# Modelling changes to a minibinder against a cyanobacterial NIL domain

The target was a NIL domain-containing protein from Cyanobacteriota, possibly just one domain of it. The site ran along the edge of a β-sheet and took in the neighbouring helix and loops.

Target sequence: MQASTTDDNRLTQKRIRIRIPKQYHQDPVISRLISDYNLTVNITAAILGGNANGDGWFDLELRGTIANIRRSLDYLNELDLEIWNDAETDGW

Starting minibinder, 73 residues: NEFLRVPGSLQLSPGSDQREAAEEWAERVERKAVRRIREEFADDEEKRRRKLRSAKSEIDYLRAIIIGLLSSQ

Folding the sequences together gives this model.
């Protein structure tokens, strides 16, 4: 049992906007966030690029532990999705 | 480019039936869009019908994308 960081087990929320390219439309990306990272995901907006097979932009609110949100963002970055963080004013 | 905002937001939690939640959400979004279009274009039946067809097509497309993103293919 490692020394646990109670801040990483704290529940929080993070808002992101992601672009999900057409090749991922049949990929359960959001389902994995929920099941593999134990997150509650709230889809608050979807923005379509003007054709039926175009890319989709999705506003997501992720709720869960800090550790799980961090791991989920790492997963999303491995997929090379374009990710925008509305609350990231901490130094980008 | 047309943007479709997600009215009422779609919340998905661990342990819930996510596909069923997405289907129910899509029905709510469609009903709201139909009501809005009927109100906004009450005086122009031809434009109202065109807007209804376009909205249904976009809602169907968005539903398919969301369900795909939820499916464990």
């Amino acid at each position: 049992m490692q020394a646990s960081t109670t801040d990483d087990n704290r529940l929080t929320q993070k808002r992101i906007r992601i672009r999900i390219p057409k090749q991922y439309h049949q990929d359960p990306v959001i389902s994995r966030l929920i099941s593999d990272y134990n997150l509650t995901v709230n889809i608050t907006a979807a923005i379509l690029g003007g054709n039926a097979n175009g890319d989709g932009w999705f506003d997501l609110e992720l709720r869960g532990t800090i550790a799980n949100i961090r791991r989920s963002l790492d997963y999303l970055n491995e997929l090379d999705l374009e990710i925008w963080n509305d609350a990231e004013t901490d130094g980008w | 480019n047309e943007f479709l905002r997600v009215p009422g937001s779609l919340q998905l939690s661990p342990g819930s039936d996510q596909r069923e939640a997405a289907e129910e959400w899509a029905e709510r979004v469609e009903r709201k869009a139909v009501r809005r279009i009927r109100e906004e274009f009450a005086d122009d039946e031809e434009k109202r019908r065109r807007k209804l067809r376009s909205a249904k097509s976009e809602i169907d497309y968005l539903r398919a994308i969301i369900i795909g993103l939820l499916s464990s293919q």

All the structures and outcomes here came from computation, and none was measured in an experiment. Each step changed binder residues in the best design so far, called the reference, beginning with the starting design.

## Step 1: Val6Glu and Pro14Met

Val6, in the binder's first strand, lay against target Thr44 and Ala45, while Pro14, in a loop, touched target Ile34, Asn38 and Leu39. Benchmarked against the reference, the variant ranked lower for predicted binding.

It could not be docked with confidence. A charge on the contacting strand may have been unwelcome, but the two changes could not be separated.

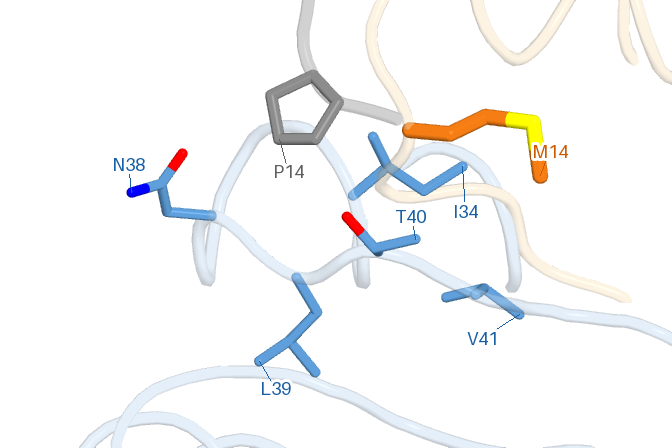
Pro14Met, overlaid on the earlier pose near target Ile34, Asn38 and Leu39, with the old side chain gray, the new one orange and target residues blue. These views use one predicted model apiece and draw its polar contacts as dashes; the text follows the consensus of the predictions, so the two can differ.

## Step 2: Ser71Ala

Ser71, in the binder's tail, only grazed target Pro28. Compared with the reference, Ser71Ala produced roughly equivalent predicted binding.

Alanine made the same glancing contact, suggesting that the hydroxyl contributed little. The change was not kept.

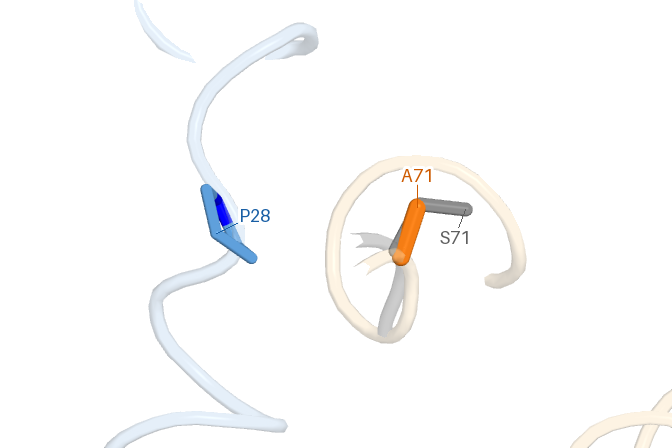
Ser71Ala beside target Pro28.

## Step 3: Leu70His

Leu70, in the same tail, rested on target Ile30. Leu70His was predicted to be a large improvement, and it became the reference.

Histidine found no lasting contact, but the binder repositioned. Its Leu4 formed a backbone hydrogen bond with target Leu48, Arg5 reached target Ala45, and Phe3 reached target Gly50. Meanwhile, binder Leu12 left target Ile34, and binder Gln11 lost its hydrogen bond to target Arg63. Removing a hydrophobic anchor may have allowed a better overall fit, though the local contacts did not explain the gain.

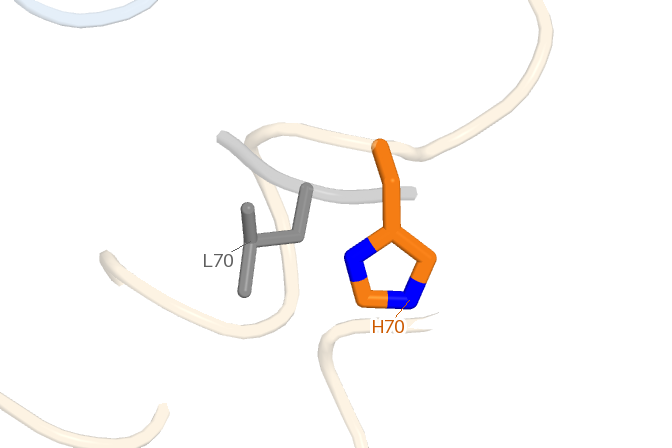
Leu70His, with the old binder overlaid on the new pose and no target residue near enough to draw.

## Step 4: Val6Tyr

Val6 now paired with the backbone of target Ala46 and lay against target Leu48. Against the reference, the Val6Tyr variant ranked far lower for predicted binding.

No reliable binding mode emerged. Valine is compact and favors strands, and the much larger ring probably did not fit its place.

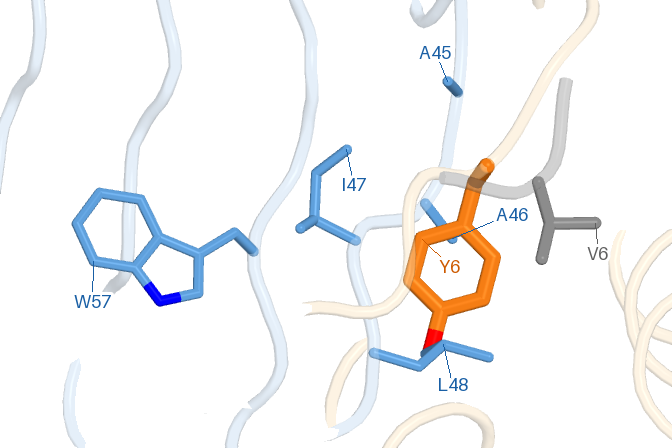
Val6Tyr, overlaid on the earlier pose near target Ala46, Leu48 and Trp57.

## Step 5: Trp25Gln and Ile65Gly

Trp25, in the binder's first helix, covered target Ile43, Ala46 and Phe58. Ile65, in the second, touched target Ile20 and Phe58. Together, the changes produced much looser predicted binding than the reference.

The binder's placement became uncertain. Both changes removed hydrophobic surface around target Phe58, and glycine also tends to destabilize helices, so either could have been responsible.

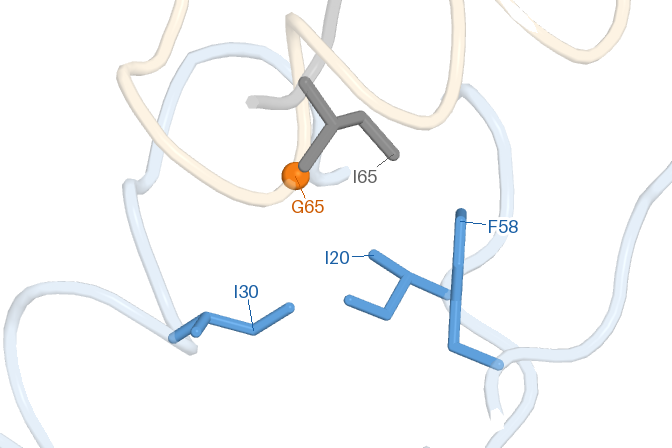
Ile65Gly with target Ile20, Ile30 and Phe58.

## Step 6: Val29Gln

Val29, in the first helix, only brushed target Ala46. Val29Gln was likely a major setback, according to the prediction.

No dependable pose was found, which so faint a contact could hardly explain. Valine may have supported the binder's own core, where a longer, polar side chain would fit poorly.

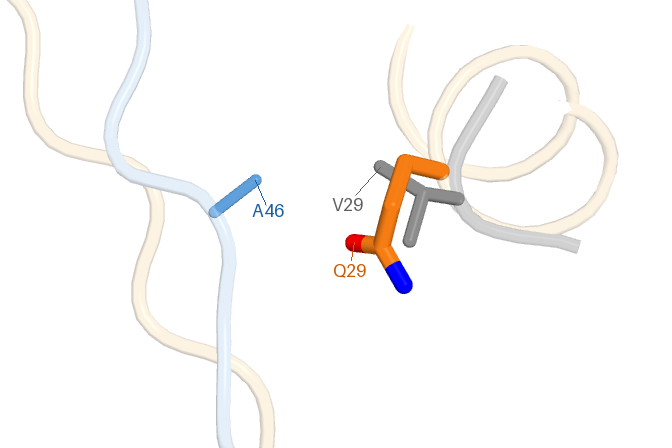
Val29Gln, overlaid on the earlier pose near target Ala46.

## Step 7: Leu12Tyr

Leu12, in the second strand, paired with the backbone of target Val41 and nestled against target Val41 and Ile43. Set against the reference, the Leu12Tyr variant ranked far lower for predicted binding.

Tyrosine kept the backbone bond and the Ile43 contact, but leaned on target Ile34 in place of Val41. Binder Trp25 lost target Phe58, and binder Leu62 lost target Trp57. The ring seemingly disturbed the surrounding packing more than new hydrogen bonds elsewhere could offset.

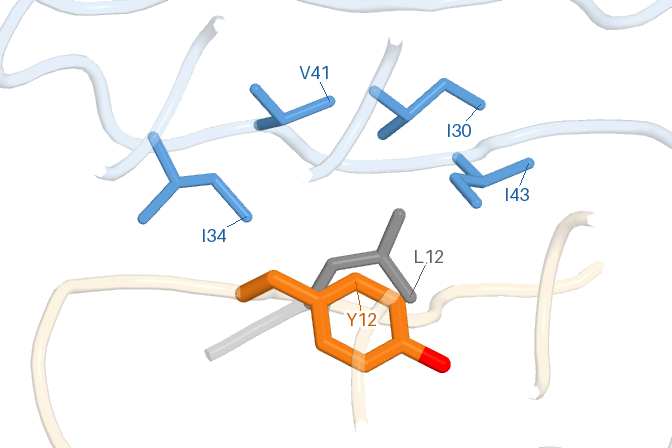
Leu12Tyr among target Ile30, Ile34, Val41 and Ile43.

## Step 8: Tyr61Lys and Leu62Phe

Both positions sat in the second helix. Tyr61 hydrogen-bonded to the backbone of target Ile20 and Pro21 and lay against target Lys22 and Asp55, while Leu62 touched target Ala46, Gly56, Trp57 and Phe58. Relative to the reference, the pair produced much looser predicted binding.

Lysine held no stable contact, and phenylalanine met target Ile43, Leu48 and Phe58 in a shifted pose. Losing the tyrosine's bonds or crowding the leucine's site could each have contributed.

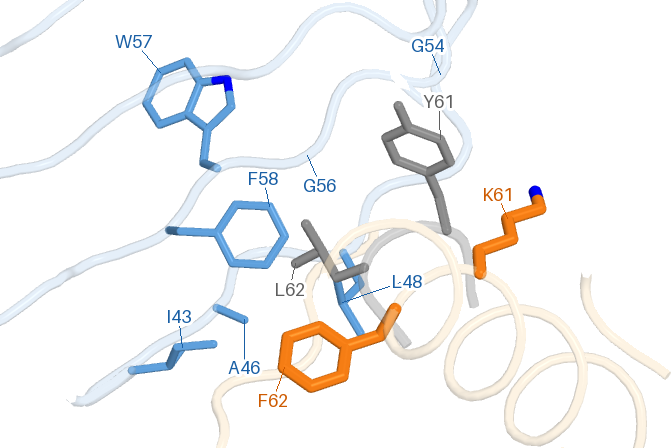
Leu62Phe and Tyr61Lys near target Ile43, Ala46, Leu48, Trp57 and Phe58.

## Step 9: Arg5Tyr

Arg5, in the first strand, lay across target Ala45 and Ile47 and formed a salt bridge with target Asp59, despite the like charge of target Arg17 nearby. Arg5Tyr was predicted to be a serious setback.

Tyrosine retained only Ile47, and the binder moved, bringing its Leu12 back onto target Ile34. The salt bridge had probably helped hold the strand in position.

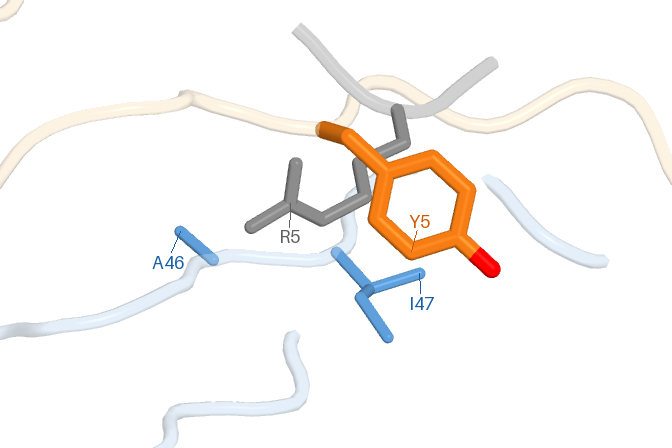
Arg5Tyr near target Ala46 and Ile47, with the old binder overlaid on the new pose.

## Step 10: Glu2Gln and Lys51Arg

Glu2, near the binder's N-terminus, skimmed target Leu48 and Gly49, while Lys51, in the second helix, had no regular contact. Benchmarked against the reference, the variant ranked far lower for predicted binding.

Glutamine grazed target Gly49 and Gly50, and arginine still held nothing. The pose shifted, and binder Arg5 lost its salt bridge to target Asp59. The changed residues' own contacts did not explain why.

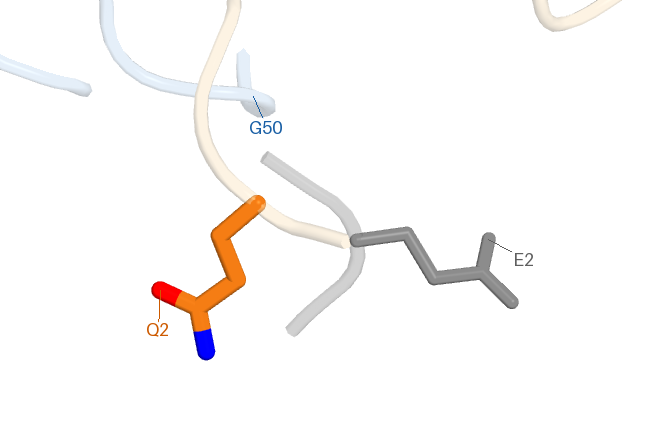
Glu2Gln near target Gly50, with the old binder overlaid on the new pose.

## Step 11: Tyr61Glu

Here Tyr61, which bonded to the backbone of target Ile20 and Pro21, was changed alone. Compared with the reference, Tyr61Glu produced much looser predicted binding.

Glutamate touched only target Leu48, and as the binder moved, its Leu4 lost backbone pairing with that residue. A carboxylate normally cannot donate a hydrogen bond as tyrosine does, and it may also have been repelled by target Asp55.

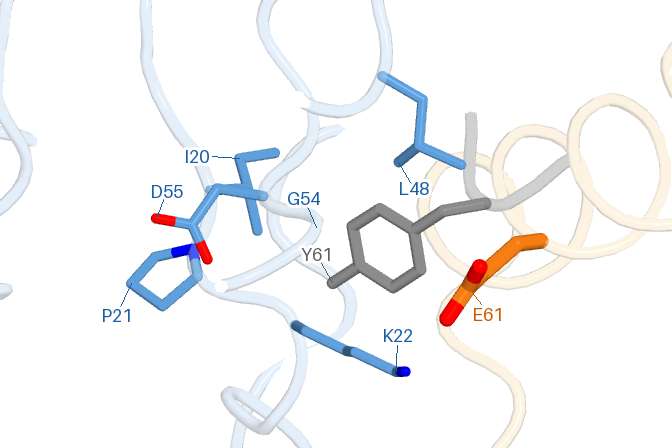
Tyr61Glu with target Ile20, Pro21, Lys22, Leu48 and Asp55.

## Step 12: Tyr61Met

The same tyrosine, whose ring lay against target Lys22 and Asp55, was replaced by a neutral, flexible side chain. Tyr61Met was likely a large setback, going by the model.

Methionine touched target Gly54, the pose moved, and binder Arg5 lost its salt bridge. Charge alone therefore seemed insufficient to explain the glutamate result, and the position probably needed tyrosine's ring, its hydroxyl, or both.

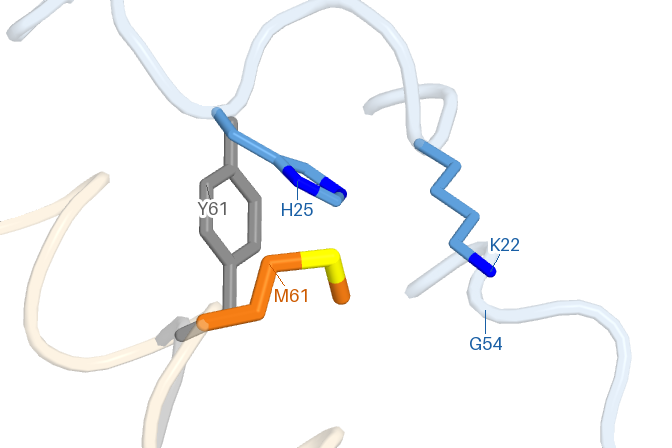
Tyr61Met near target Lys22, His25 and Gly54, with the old binder overlaid on the new pose.

## Step 13: Ile65Ala

Ile65 reached from the second helix to target Ile20 and Phe58. Against the reference, the Ile65Ala variant ranked far lower for predicted binding.

In an altered pose, alanine kept Phe58 and made a backbone hydrogen bond with target Ile30, but lost Ile20. Since alanine suits helices, missing hydrophobic bulk was the likelier cause, consistent with the earlier glycine variant.

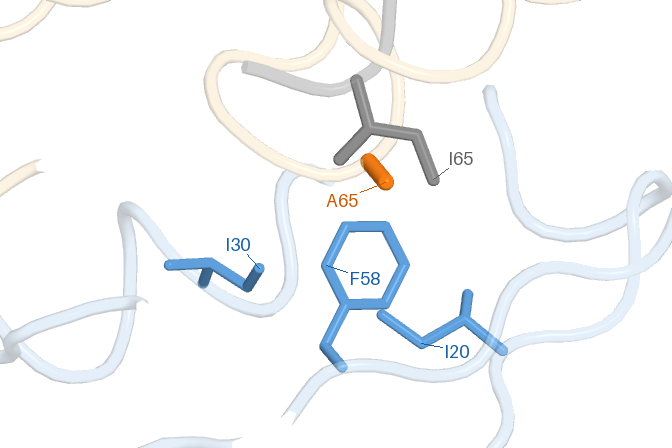
Ile65Ala with target Ile20, Ile30 and Phe58.

## Step 14: Arg5Gly and Glu58Ala

Arg5 supplied the salt bridge to target Asp59. Glu58, in the second helix, touched target Leu48, Gly54, Asp55 and Gly56 and hydrogen-bonded to the backbone of target Gly49. The two changes produced much looser predicted binding than the reference.

The binder shifted, with glycine just brushing target Ala46 and Ile47 and alanine keeping only Leu48. Losing the arginine could have been enough, as step 9 suggested, so the glutamate's importance remained unresolved.

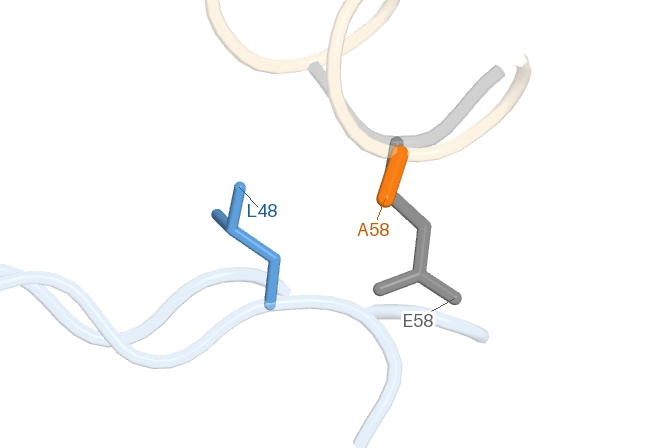
Glu58Ala near target Leu48, with the old binder overlaid on the new pose.

## Step 15: Val6Ala and Leu62His

Val6 lay against target Leu48, and Leu62 occupied the patch formed by target Ala46, Gly56, Trp57 and Phe58. The combination was predicted to be a major setback.

No convincing complex was obtained. Alanine offers less packing and weaker strand preference, while histidine brings polar atoms into a hydrophobic patch. Either was a plausible cause.

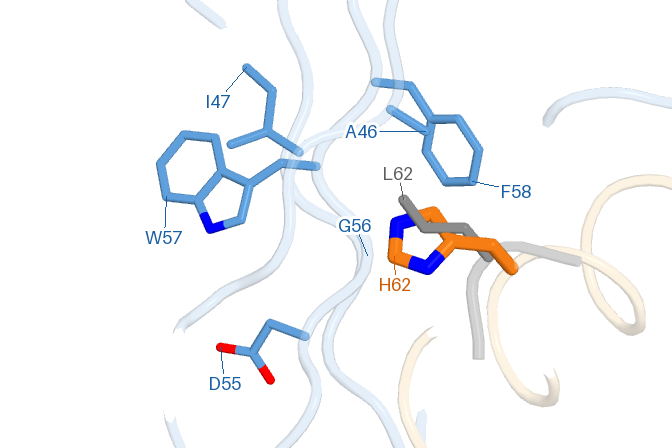
Leu62His near target Ala46, Gly56, Trp57 and Phe58.

## Step 16: Phe3Pro and Pro14Lys

Both positions lay in binder loops, with Phe3 touching target Ile47 and Gly50, and Pro14 touching target Ile34. Benchmarked against the reference, the variant ranked higher for predicted binding, and both changes were carried forward.

Pro3 kept only Gly50. Lys14 retained Ile34, added target Ser35 and hydrogen-bonded to target Asn38. Lysine's long chain and polar tip seemed suited to this mixed surface, and proline may have stiffened the N-terminus, but neither was tested alone.

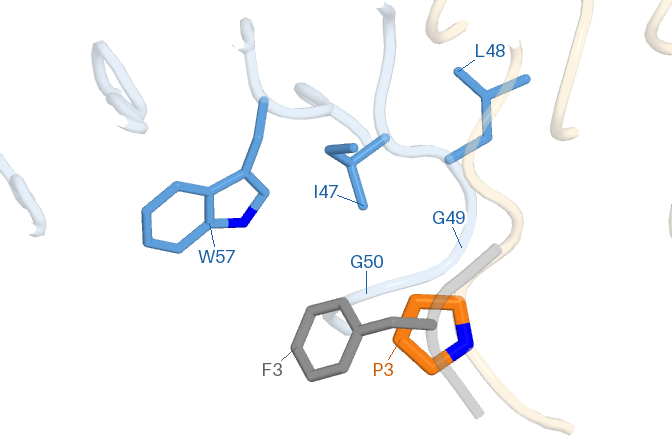
Phe3Pro near target Ile47, Leu48, Gly49 and Gly50.

## Step 17: Gln11Leu

Gln11, in the second strand, rested on target Thr40. Compared with the new reference, Gln11Leu produced much looser predicted binding.

The model could not place the binder reliably. A polar side chain may have better suited the surface near target Thr40 and Asn42, though the contacts did not account for so large an effect.

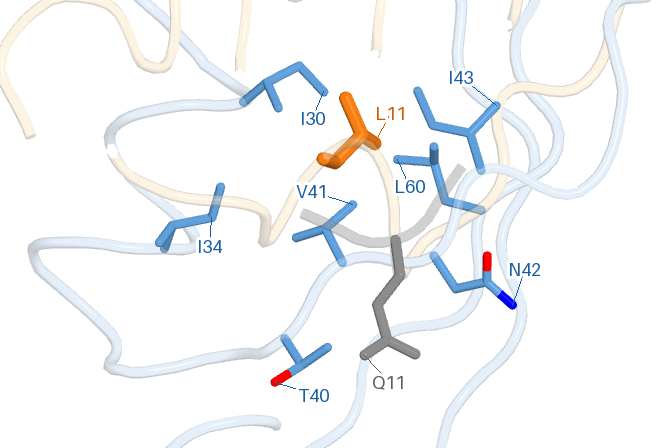
Gln11Leu, overlaid on the earlier pose near target Thr40, Val41 and Asn42.

## Step 18: Pro7Arg and Tyr61Arg

Pro7, in the first strand, lightly touched target Thr44 and Ala45. Tyr61 now hydrogen-bonded to the backbone of target Ile20, Pro21 and Lys22. The pair was likely a severe setback for predicted binding.

Arg7 made the same faint contacts, while Arg61 bonded instead to the backbone of target Gly54. Leaving the Ile20 loop matched the other Tyr61 variants and probably contributed, although a cost from Pro7Arg could not be excluded.

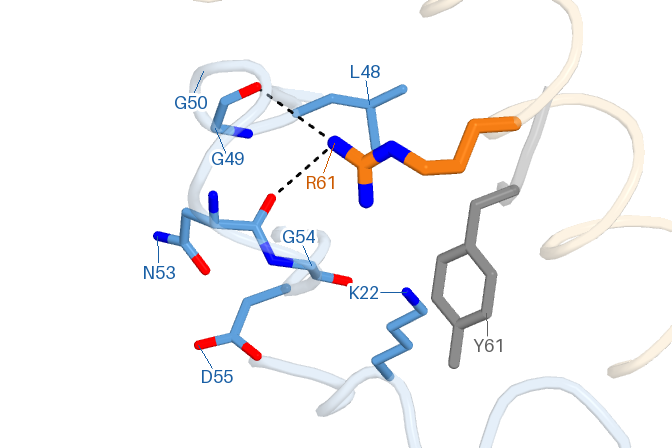
Tyr61Arg with target Lys22, Gly54 and Asp55.

## Step 19: Leu10Ala and Ile59Tyr

Leu10, in the second strand, met target Ile43 through both backbone pairing and side-chain packing. Ile59, in the second helix, touched target Leu48. Against the reference, the variant ranked far lower for predicted binding.

Its docking was uncertain. Alanine may have left a cavity or tyrosine may have crowded the interface, and this step could not distinguish them.

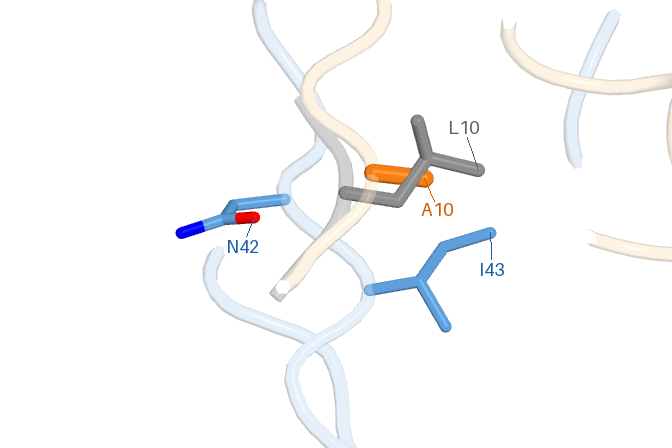
Leu10Ala beside target Asn42 and Ile43.

## The final design

The best design came from step 16 and carried Phe3Pro, Pro14Lys and Leu70His. It ranked far above the start for predicted binding, with a confidently modelled interface.

Final sequence: NEPLRVPGSLQLSKGSDQREAAEEWAERVERKAVRRIREEFADDEEKRRRKLRSAKSEIDYLRAIIIGLHSSQ

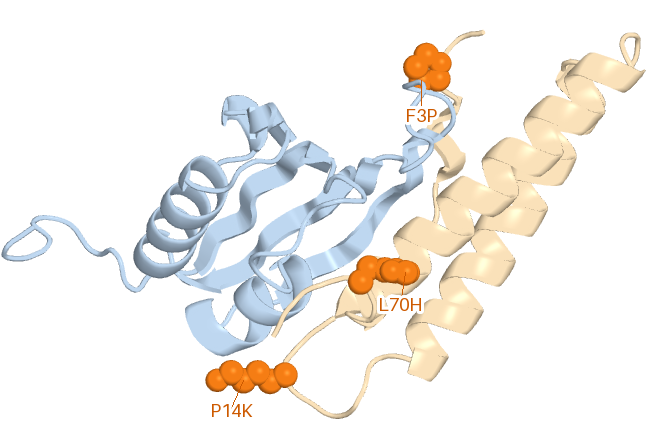
The final complex, with the target pale blue, the binder pale orange and side chains that differ from the start as orange spheres.

## What this target wants from a binder

The predictions favored backbone pairing along the target's strand from Val41 to Leu48, supplied by binder positions 4, 6, 8, 10 and 12. They preferred valine at 6 and leucine at 12 over tyrosine, glutamine at 11 over leucine, and arginine at 5 to reach target Asp59.

The modelled hydrophobic contact centred on target Ile43, Ala46, Leu48 and Phe58, covered by binder Leu10, Trp25, Ile59, Leu62, Ile65 and Ile66. Of these, only Ile65 was changed alone, and it appeared to need its bulk. Binder Val29 was also favored over glutamine, perhaps for folding. At 61, tyrosine bonding to the target's Ile20 to Lys22 backbone was preferred to every replacement tried.

At the edges, the predictions favored histidine over leucine at 70, and proline at 3 together with lysine at 14. They argued against shrinking the hydrophobic side chains, putting tyrosine in place of the strands' aliphatic ones, or giving up Arg5 or Tyr61.